# A nanobody on the surface of an mRNA interferase

The surface that this nanobody covered, on an mRNA interferase from Gammaproteobacteria, combined a long loop near the target's N terminus, neighbouring strands and a short helix. Structures and outcomes were all computed, so every statement about binding is a prediction and not a measurement.

Target sequence: MNRGDVYWVDLNPTQGSEINKQRPCVIVGATPINRARNTVVVVPLSTAARSRPPIVISVQCLGKQVAAICDQIRTVDKSRFMKSAGKLSTEDMDILDDSLRQILSL

Starting nanobody: EVQLVESGGGLVQAGGSLGLSCSASGLIFSENAIGWYRQAPGKQREFVARITFDGYTRYADTVKGRFTISRDNAKNTVYLQMNSLKPEDTAVYYCSSLTDDGGNYWGQGTLVTVSS

This is the structural model for those sequences.
Amino acid sequence: MNRGDVYWVDLNPTQGSEINKQRPCVIVGATPINRARNTVVVVPLSTAARSRPPIVISVQCLGKQVAAICDQIRTVDKSRFMKSAGKLSTEDMDILDDSLRQILSL
Amino acid sequence: EVQLVESGGGLVQAGGSLGLSCSASGLIFSENAIGWYRQAPGKQREFVARITFDGYTRYADTVKGRFTISRDNAKNTVYLQMNSLKPEDTAVYYCSSLTDDGGNYWGQGTLVTVSS
């Protein structure tokens, strides 16, 4: 699991009648940390959100434009990673990195 | 296309054991988590167990400690070993995998009946 890889992730803690709602997420955590821990730092992607830089940025994934919701950065347990969904381009990761620096005051 | 085929269902007495299999074809098995769900008559389909492509497992609280999920990537097969079965485990059991757009592929299901 490397920075820029995209996975379908089960973000719903609820067990019950609804089938788990999976969301695509891009890995933003450093690869050595991802290997050493049971959790991975991700940014969720959305097909429904509109771009609002620097908080919500447009990236190319799943064969289409999607929105990276950078202020929803979070940790996810590895047991929640359901399916590989590709990876972001280096260009899109550069934009994402800039957005994360801005929203985190780095 | 993608096919998920469950087998191993049947009638078993309470306290007994039963092993289910899910054979997958038409997908890249090593890139997919496979899950088991069940549906009792008149109830909604519920999560039972899941195994990720790299072997992490998750169980519903109602089956934890009694059920074990495993996978054999060489055979494109996921197994569900069910021990200490209870009448409330009676259901049609389905295996599932994700589609490329985040939906679900479903098998036809296998019936498990646990008599008291």

Numbering runs sequentially along each chain, without an antibody numbering scheme. The binder's framework lay against the target's Gln15, Ser17 and Ile19, while its CDR loops gathered around the target's Met82 and Lys83. Each round altered the binder and compared the variant with the parent, the best design up to that point.

## CDR2 and CDR3 around the helix and strands

Round 1 put leucine in place of Thr57 and aspartate in place of Thr99, which had only grazed the target's Ser79 and Lys83, respectively. For this variant, predicted binding was about unchanged, and the parent stayed. Both new residues remained peripheral, and the aspartate formed no salt bridge with the nearby lysine.

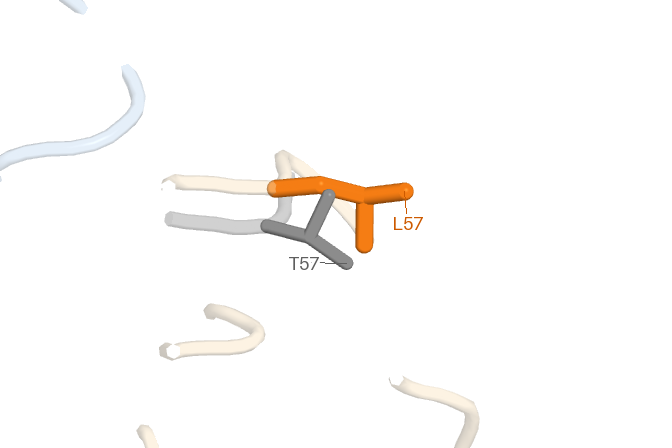
Leucine in place of Thr57, with no target residue close enough to draw; close-ups show old side chains in gray, new ones in orange and target residues in blue. Here and below, any dashes link polar atoms that lie close in one sampled model; a bond that most other predictions lack is treated as absent in the text.

Round 2 tried tyrosine in place of Thr52, which packed on the target's Ser79, and lysine in place of Asp101, which brushed its Trp8. The computed verdict was strongly detrimental. No reliable pose emerged. Crowding by the ring or the reversal of charge could have been responsible, but the pair could not be separated.

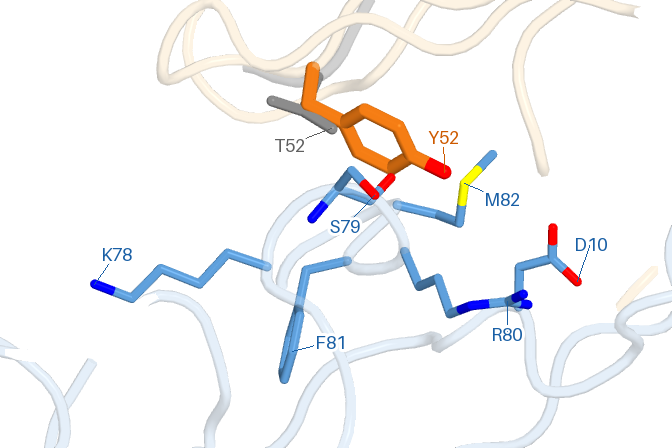
Tyrosine in place of Thr52, laid onto the parent's pose, near the target's Asp10 and Lys78 to Met82.

Round 3 placed asparagine at the position of Arg50, which made a salt bridge with the target's Asp10 and packed on its Met82. Modelling suggested far poorer binding, and the variant could not be placed with confidence. This parent may have relied on the arginine's reach and charge, although that need not hold in other surroundings.

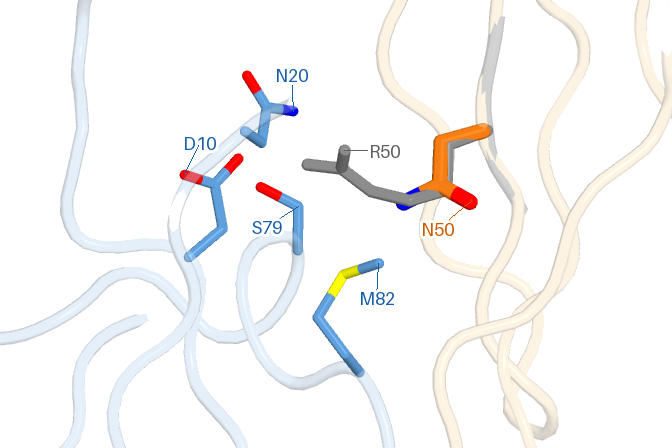
Asparagine in place of Arg50, laid onto the parent's pose, with the target's Asp10, Asn20, Ser79 and Met82.

Round 4 combined threonine in place of the same Arg50 with glutamate in place of Leu98, which nestled among the target's Trp8, Gln22, Met82 and Lys83. Together they pushed predicted binding sharply downward, leaving no trustworthy pose. Burying a carboxylate is usually costly, but removing the arginine might have been enough here.

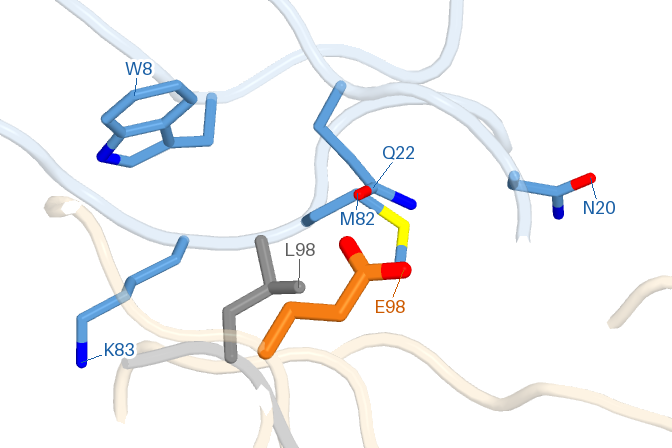
Glutamate in place of Leu98, laid onto the parent's pose, near the target's Trp8, Gln22, Met82 and Lys83.

Round 5 tested threonine in place of Asp101, at the fringe of the target's Trp8. Binding was expected to persist at about the same level, and the starting design remained the parent. Threonine touched the ring just as lightly, suggesting that the negative charge had contributed little.

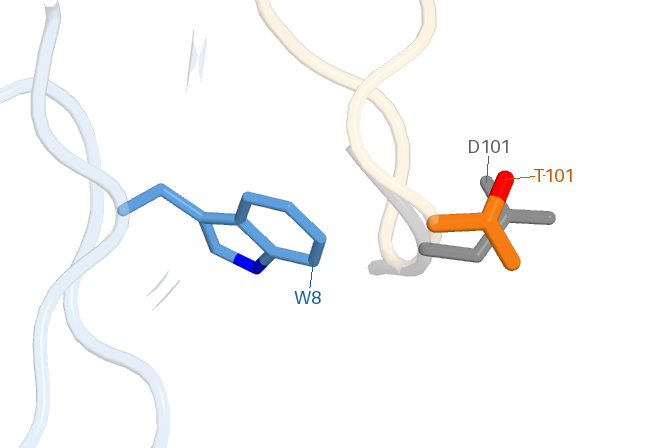
Threonine in place of Asp101, beside the target's Trp8.

## CDR3 between the strands and the long loop

Round 6 introduced valine in place of Leu98, the residue seated against the target's Trp8, Gln22, Met82 and Lys83. The substitution was computed to be beneficial, and the variant became the parent. Valine kept those partners, and backbone hydrogen bonds appeared from the binder's Glu31 to the target's Ser84 and from the binder's Gly102 to the target's Gln22. The shorter side chain probably let the backbones settle closer together.

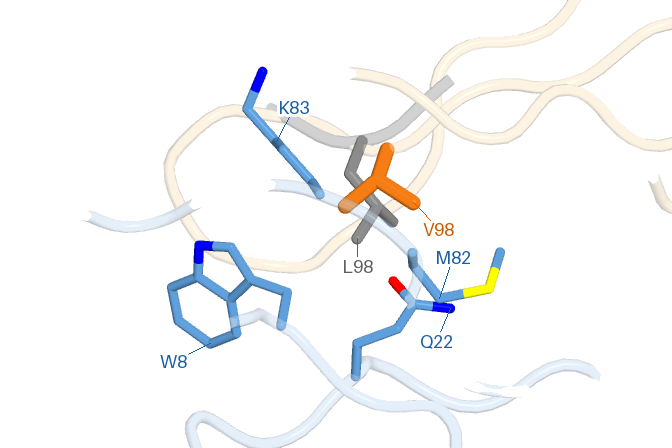
Valine in place of Leu98, among the target's Trp8, Gln22, Met82 and Lys83.

Round 7 put tyrosine in place of Asn104, which scarcely reached the target's Ile19, Asn20 and Gln22. The prediction pointed to better binding, and this substitution was also carried forward. Tyrosine packed on the target's Ile19 and Asn20 and hydrogen-bonded to its Asn20 backbone and to Gln22, although the binder's Glu31 lost its backbone bond. A ring with a polar tip seemed well suited to this partly greasy, partly polar loop.

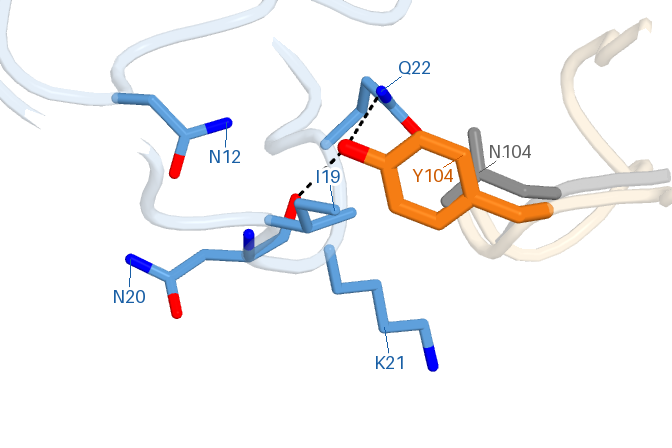
Tyrosine in place of Asn104, by the target's Asn12 and Ile19 to Gln22.

Round 8 tried glutamate in place of Asp100, the salt-bridge partner of the target's Lys83. This moved predicted binding essentially nowhere, so the parent was retained. Glutamate lost the bridge and only skimmed the target's Trp8, and a bridge from the binder's Asp101 to the target's Lys21 also disappeared. These ion pairs apparently added little, perhaps because water competed for the charges.

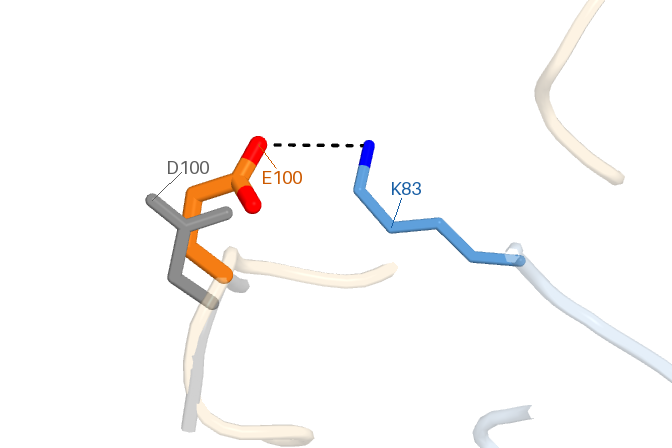
Glutamate in place of Asp100, with the target's Lys83.

## CDR2 and its neighbours

Round 9 paired lysine in place of Arg58, which lay near the like charge of the target's Arg80, with valine in place of Thr99, which grazed its Trp8 and Lys83. For this variant, predicted binding deteriorated. The like charges stayed close. The binder's Tyr56 gained a hydrogen bond to the target's Lys78, but its Asn32 and Asp101 lost theirs to the target's Lys83 and Lys21. Those losses may have mattered, though neither substitution could be singled out.

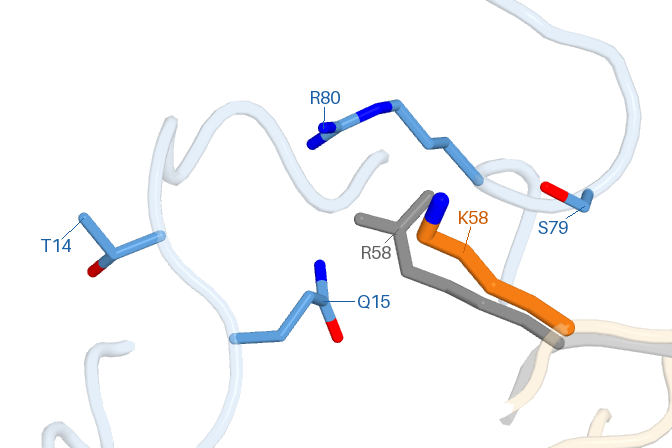
Lysine in place of Arg58, near the target's Thr14, Gln15, Ser79 and Arg80.

Round 10 used glutamate in place of Asp54, which made only glancing contact with the target's Met1. The computed verdict was inconsequential, and the parent stood. The longer acid remained at the rim, presumably with room to spare, while the binder's Phe53 stopped packing on the target's Phe81.

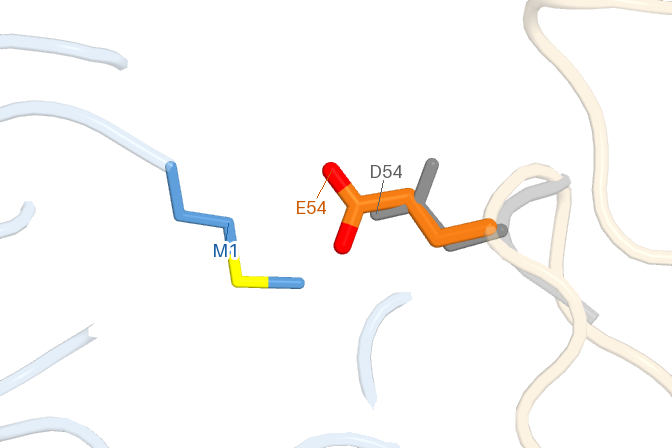
Glutamate in place of Asp54, beside the target's Met1.

Round 11 brought tryptophan in place of Ala33, which packed on the target's Met82 and shared a backbone hydrogen bond with it, and glutamine in place of Arg58, near the target's Arg80. Modelling suggested much poorer binding and gave no dependable pose. Such a large ring could have disrupted the close backbone pairing, but the glutamine's share was unknown.

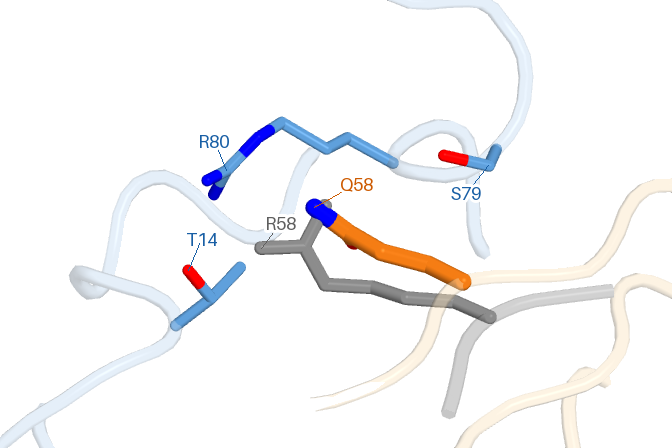
Glutamine in place of Arg58, near the target's Thr14, Ser79 and Arg80.

## The patches around the target's Gln22 and Met82

Round 12 put leucine in place of Tyr104, which packed on the target's Ile19 and Asn20 and hydrogen-bonded to its Asn20 and Gln22. This pushed predicted binding downward. Leucine kept only the packing on Ile19. Alongside the earlier asparagine, it suggested that this site rewarded reach, packing and hydrogen bonding in combination.

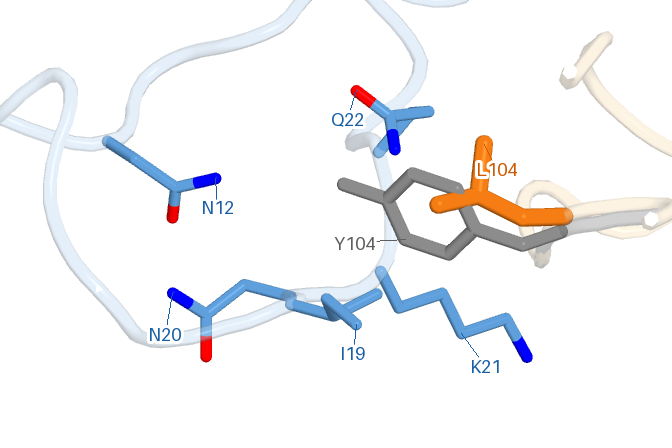
Leucine in place of Tyr104, by the target's Asn12 and Ile19 to Gln22.

Round 13 tried tyrosine in place of Gly102, whose backbone bonded to that of the target's Gln22. Binding was predicted to deteriorate greatly. The ring packed on the target's Trp8, Gln22 and Pro24, but the backbone bond vanished, as did hydrogen bonds from the binder's Asn32 and Asp101. Glycine's small size and flexibility had probably allowed a close fit that extra packing could not replace.

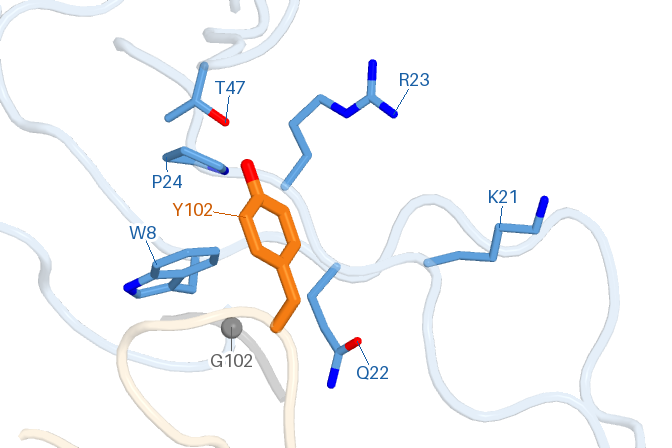
Tyrosine in place of Gly102, near the target's Trp8, Lys21 to Pro24 and Thr47.

Round 14 tested tyrosine in place of Arg50, still bridged to the target's Asp10 and packed on its Met82. The substitution was computed to be severely detrimental, with no credible pose. A rigid ring may have fitted poorly here, besides giving up the ion pair.

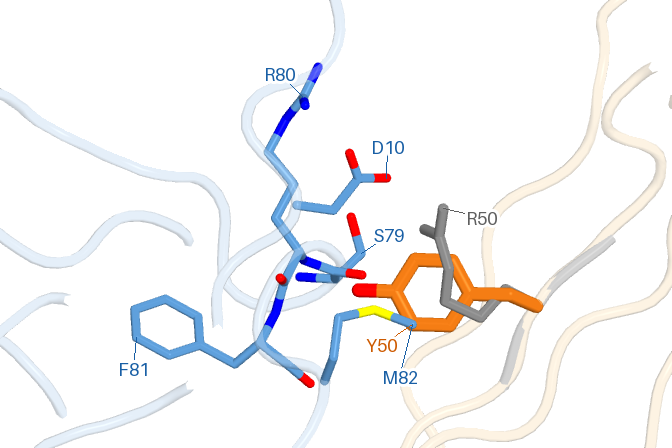
Tyrosine in place of Arg50, laid onto the parent's pose, near the target's Asp10 and Ser79 to Met82.

Round 15 returned to threonine in place of Asp101, which now held the target's Lys21 through a salt bridge and a backbone hydrogen bond. The prediction indicated roughly unchanged binding, and the parent stayed. Threonine kept just the backbone bond, so the charge again looked dispensable.

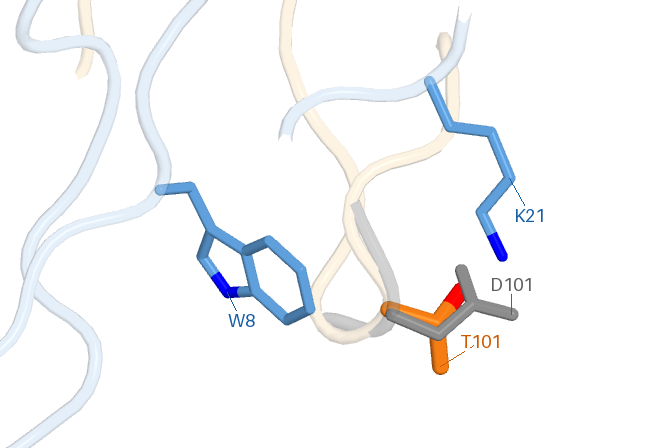
Threonine in place of Asp101, with the target's Trp8 and Lys21.

Round 16 combined arginine in place of Val98, seated on the target's Trp8, Gln22, Met82 and Lys83, with leucine in place of Asp101, the partner of its Lys21. The pair drove predicted binding far downward, and no pose was convincing. A long cation beside the target's Lys83 was a plausible cause, though it was not tested alone.

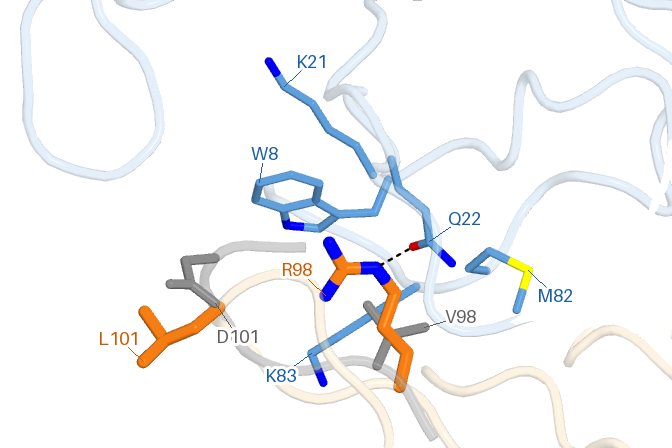
Arginine in place of Val98 and leucine in place of Asp101, laid onto the parent's pose, near the target's Trp8, Lys21, Gln22, Met82 and Lys83.

Round 17 put phenylalanine in place of Val98, at that same seat. For this variant, modelled binding fell steeply. The ring packed on the target's Gln22 and Met82 but no longer on its Trp8 or Lys83. Valine thus led leucine, and phenylalanine trailed, as would be expected of a site with little room.

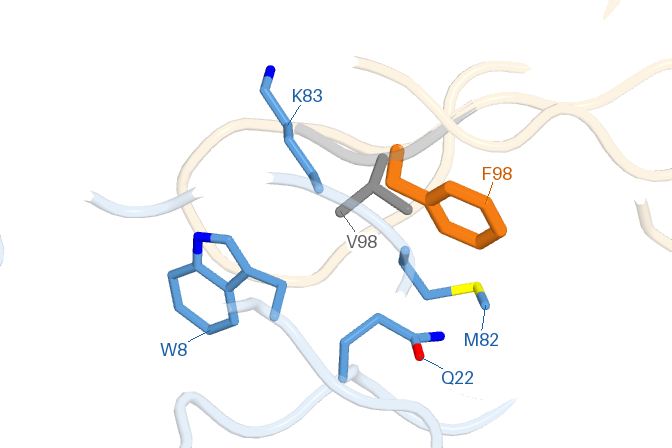
Phenylalanine in place of Val98, among the target's Trp8, Gln22, Met82 and Lys83.

Round 18 joined valine in place of Ile34, which had no steady target contact, with asparagine in place of Arg50, the partner of the target's Asp10 and Met82. The computed verdict was beneficial, and both were kept. Val34 made no steady contact either, while Asn50 hydrogen-bonded to the backbone of the target's Ser79 and packed on its Met82. The binder's Phe47 and Asp61 gained packing on the target's Thr14 and Gln15, though Val98 lost its packing on the target's Trp8.

The same asparagine had fared very badly in round 3, so its effect evidently depended on its surroundings. Val34, the inherited Val98 and Tyr104, or some combination may have accommodated it. The contacts did not reveal which.

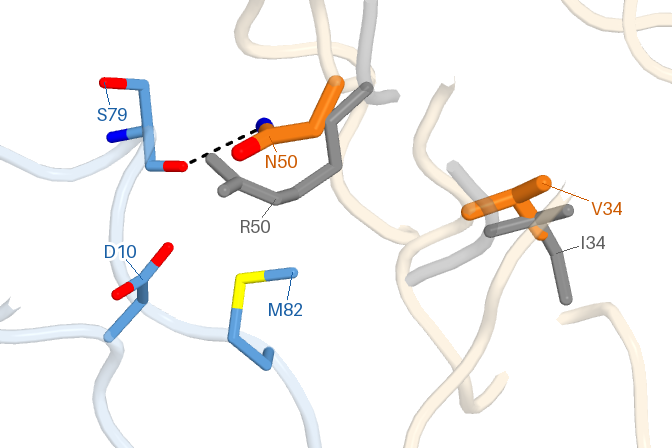
Asparagine in place of Arg50 and valine in place of Ile34, with the target's Asp10, Ser79 and Met82.

## What this surface asked of a binder

The best design came from round 18 and carried Val34, Asn50, Val98 and Tyr104. It was predicted to bind far better than the starting nanobody, with a confidently modelled interface.

Final nanobody: EVQLVESGGGLVQAGGSLGLSCSASGLIFSENAVGWYRQAPGKQREFVANITFDGYTRYADTVKGRFTISRDNAKNTVYLQMNSLKPEDTAVYYCSSVTDDGGYYWGQGTLVTVSS

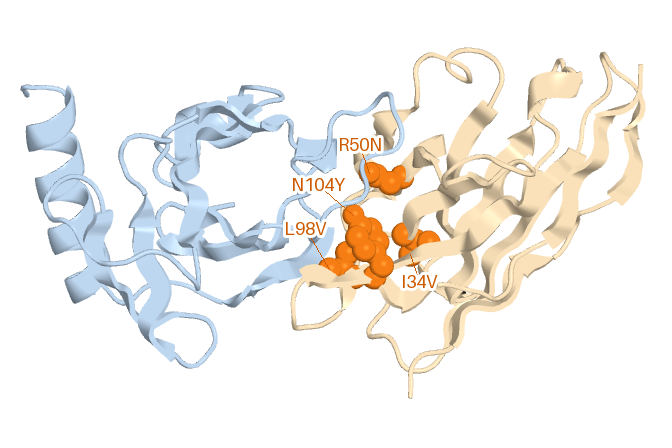
The whole final complex, with the target in pale blue, the binder in pale orange and side chains that differ from the start as orange spheres.

The predictions favored a close fit around the target's Met82 and Gln22: a small hydrophobic side chain at binder position 98, glycine at 102 for backbone pairing, and tyrosine at 104 to pack and hydrogen-bond along the target's long loop. Position 50 worked with arginine reaching the target's Asp10 or, in the final background, asparagine bonding to its Ser79 backbone. The binder's Ala33 paired with the target's Met82 throughout the successive parents, and its framework residues Tyr37, Arg45 and Trp106, never varied, covered the target's Ile19 in both the first and final designs.

The predictions disfavored aromatic rings at binder positions 50, 98 and 102, and leucine at 104. Charge at 98 and bulk at 33 or 52 also looked risky, although they appeared only in paired substitutions. The changes at 54, 57 and 100, and threonine at 101, made little predicted difference, so shape and well-placed hydrogen bonds appeared to count for more than the salt bridges to the target's lysines.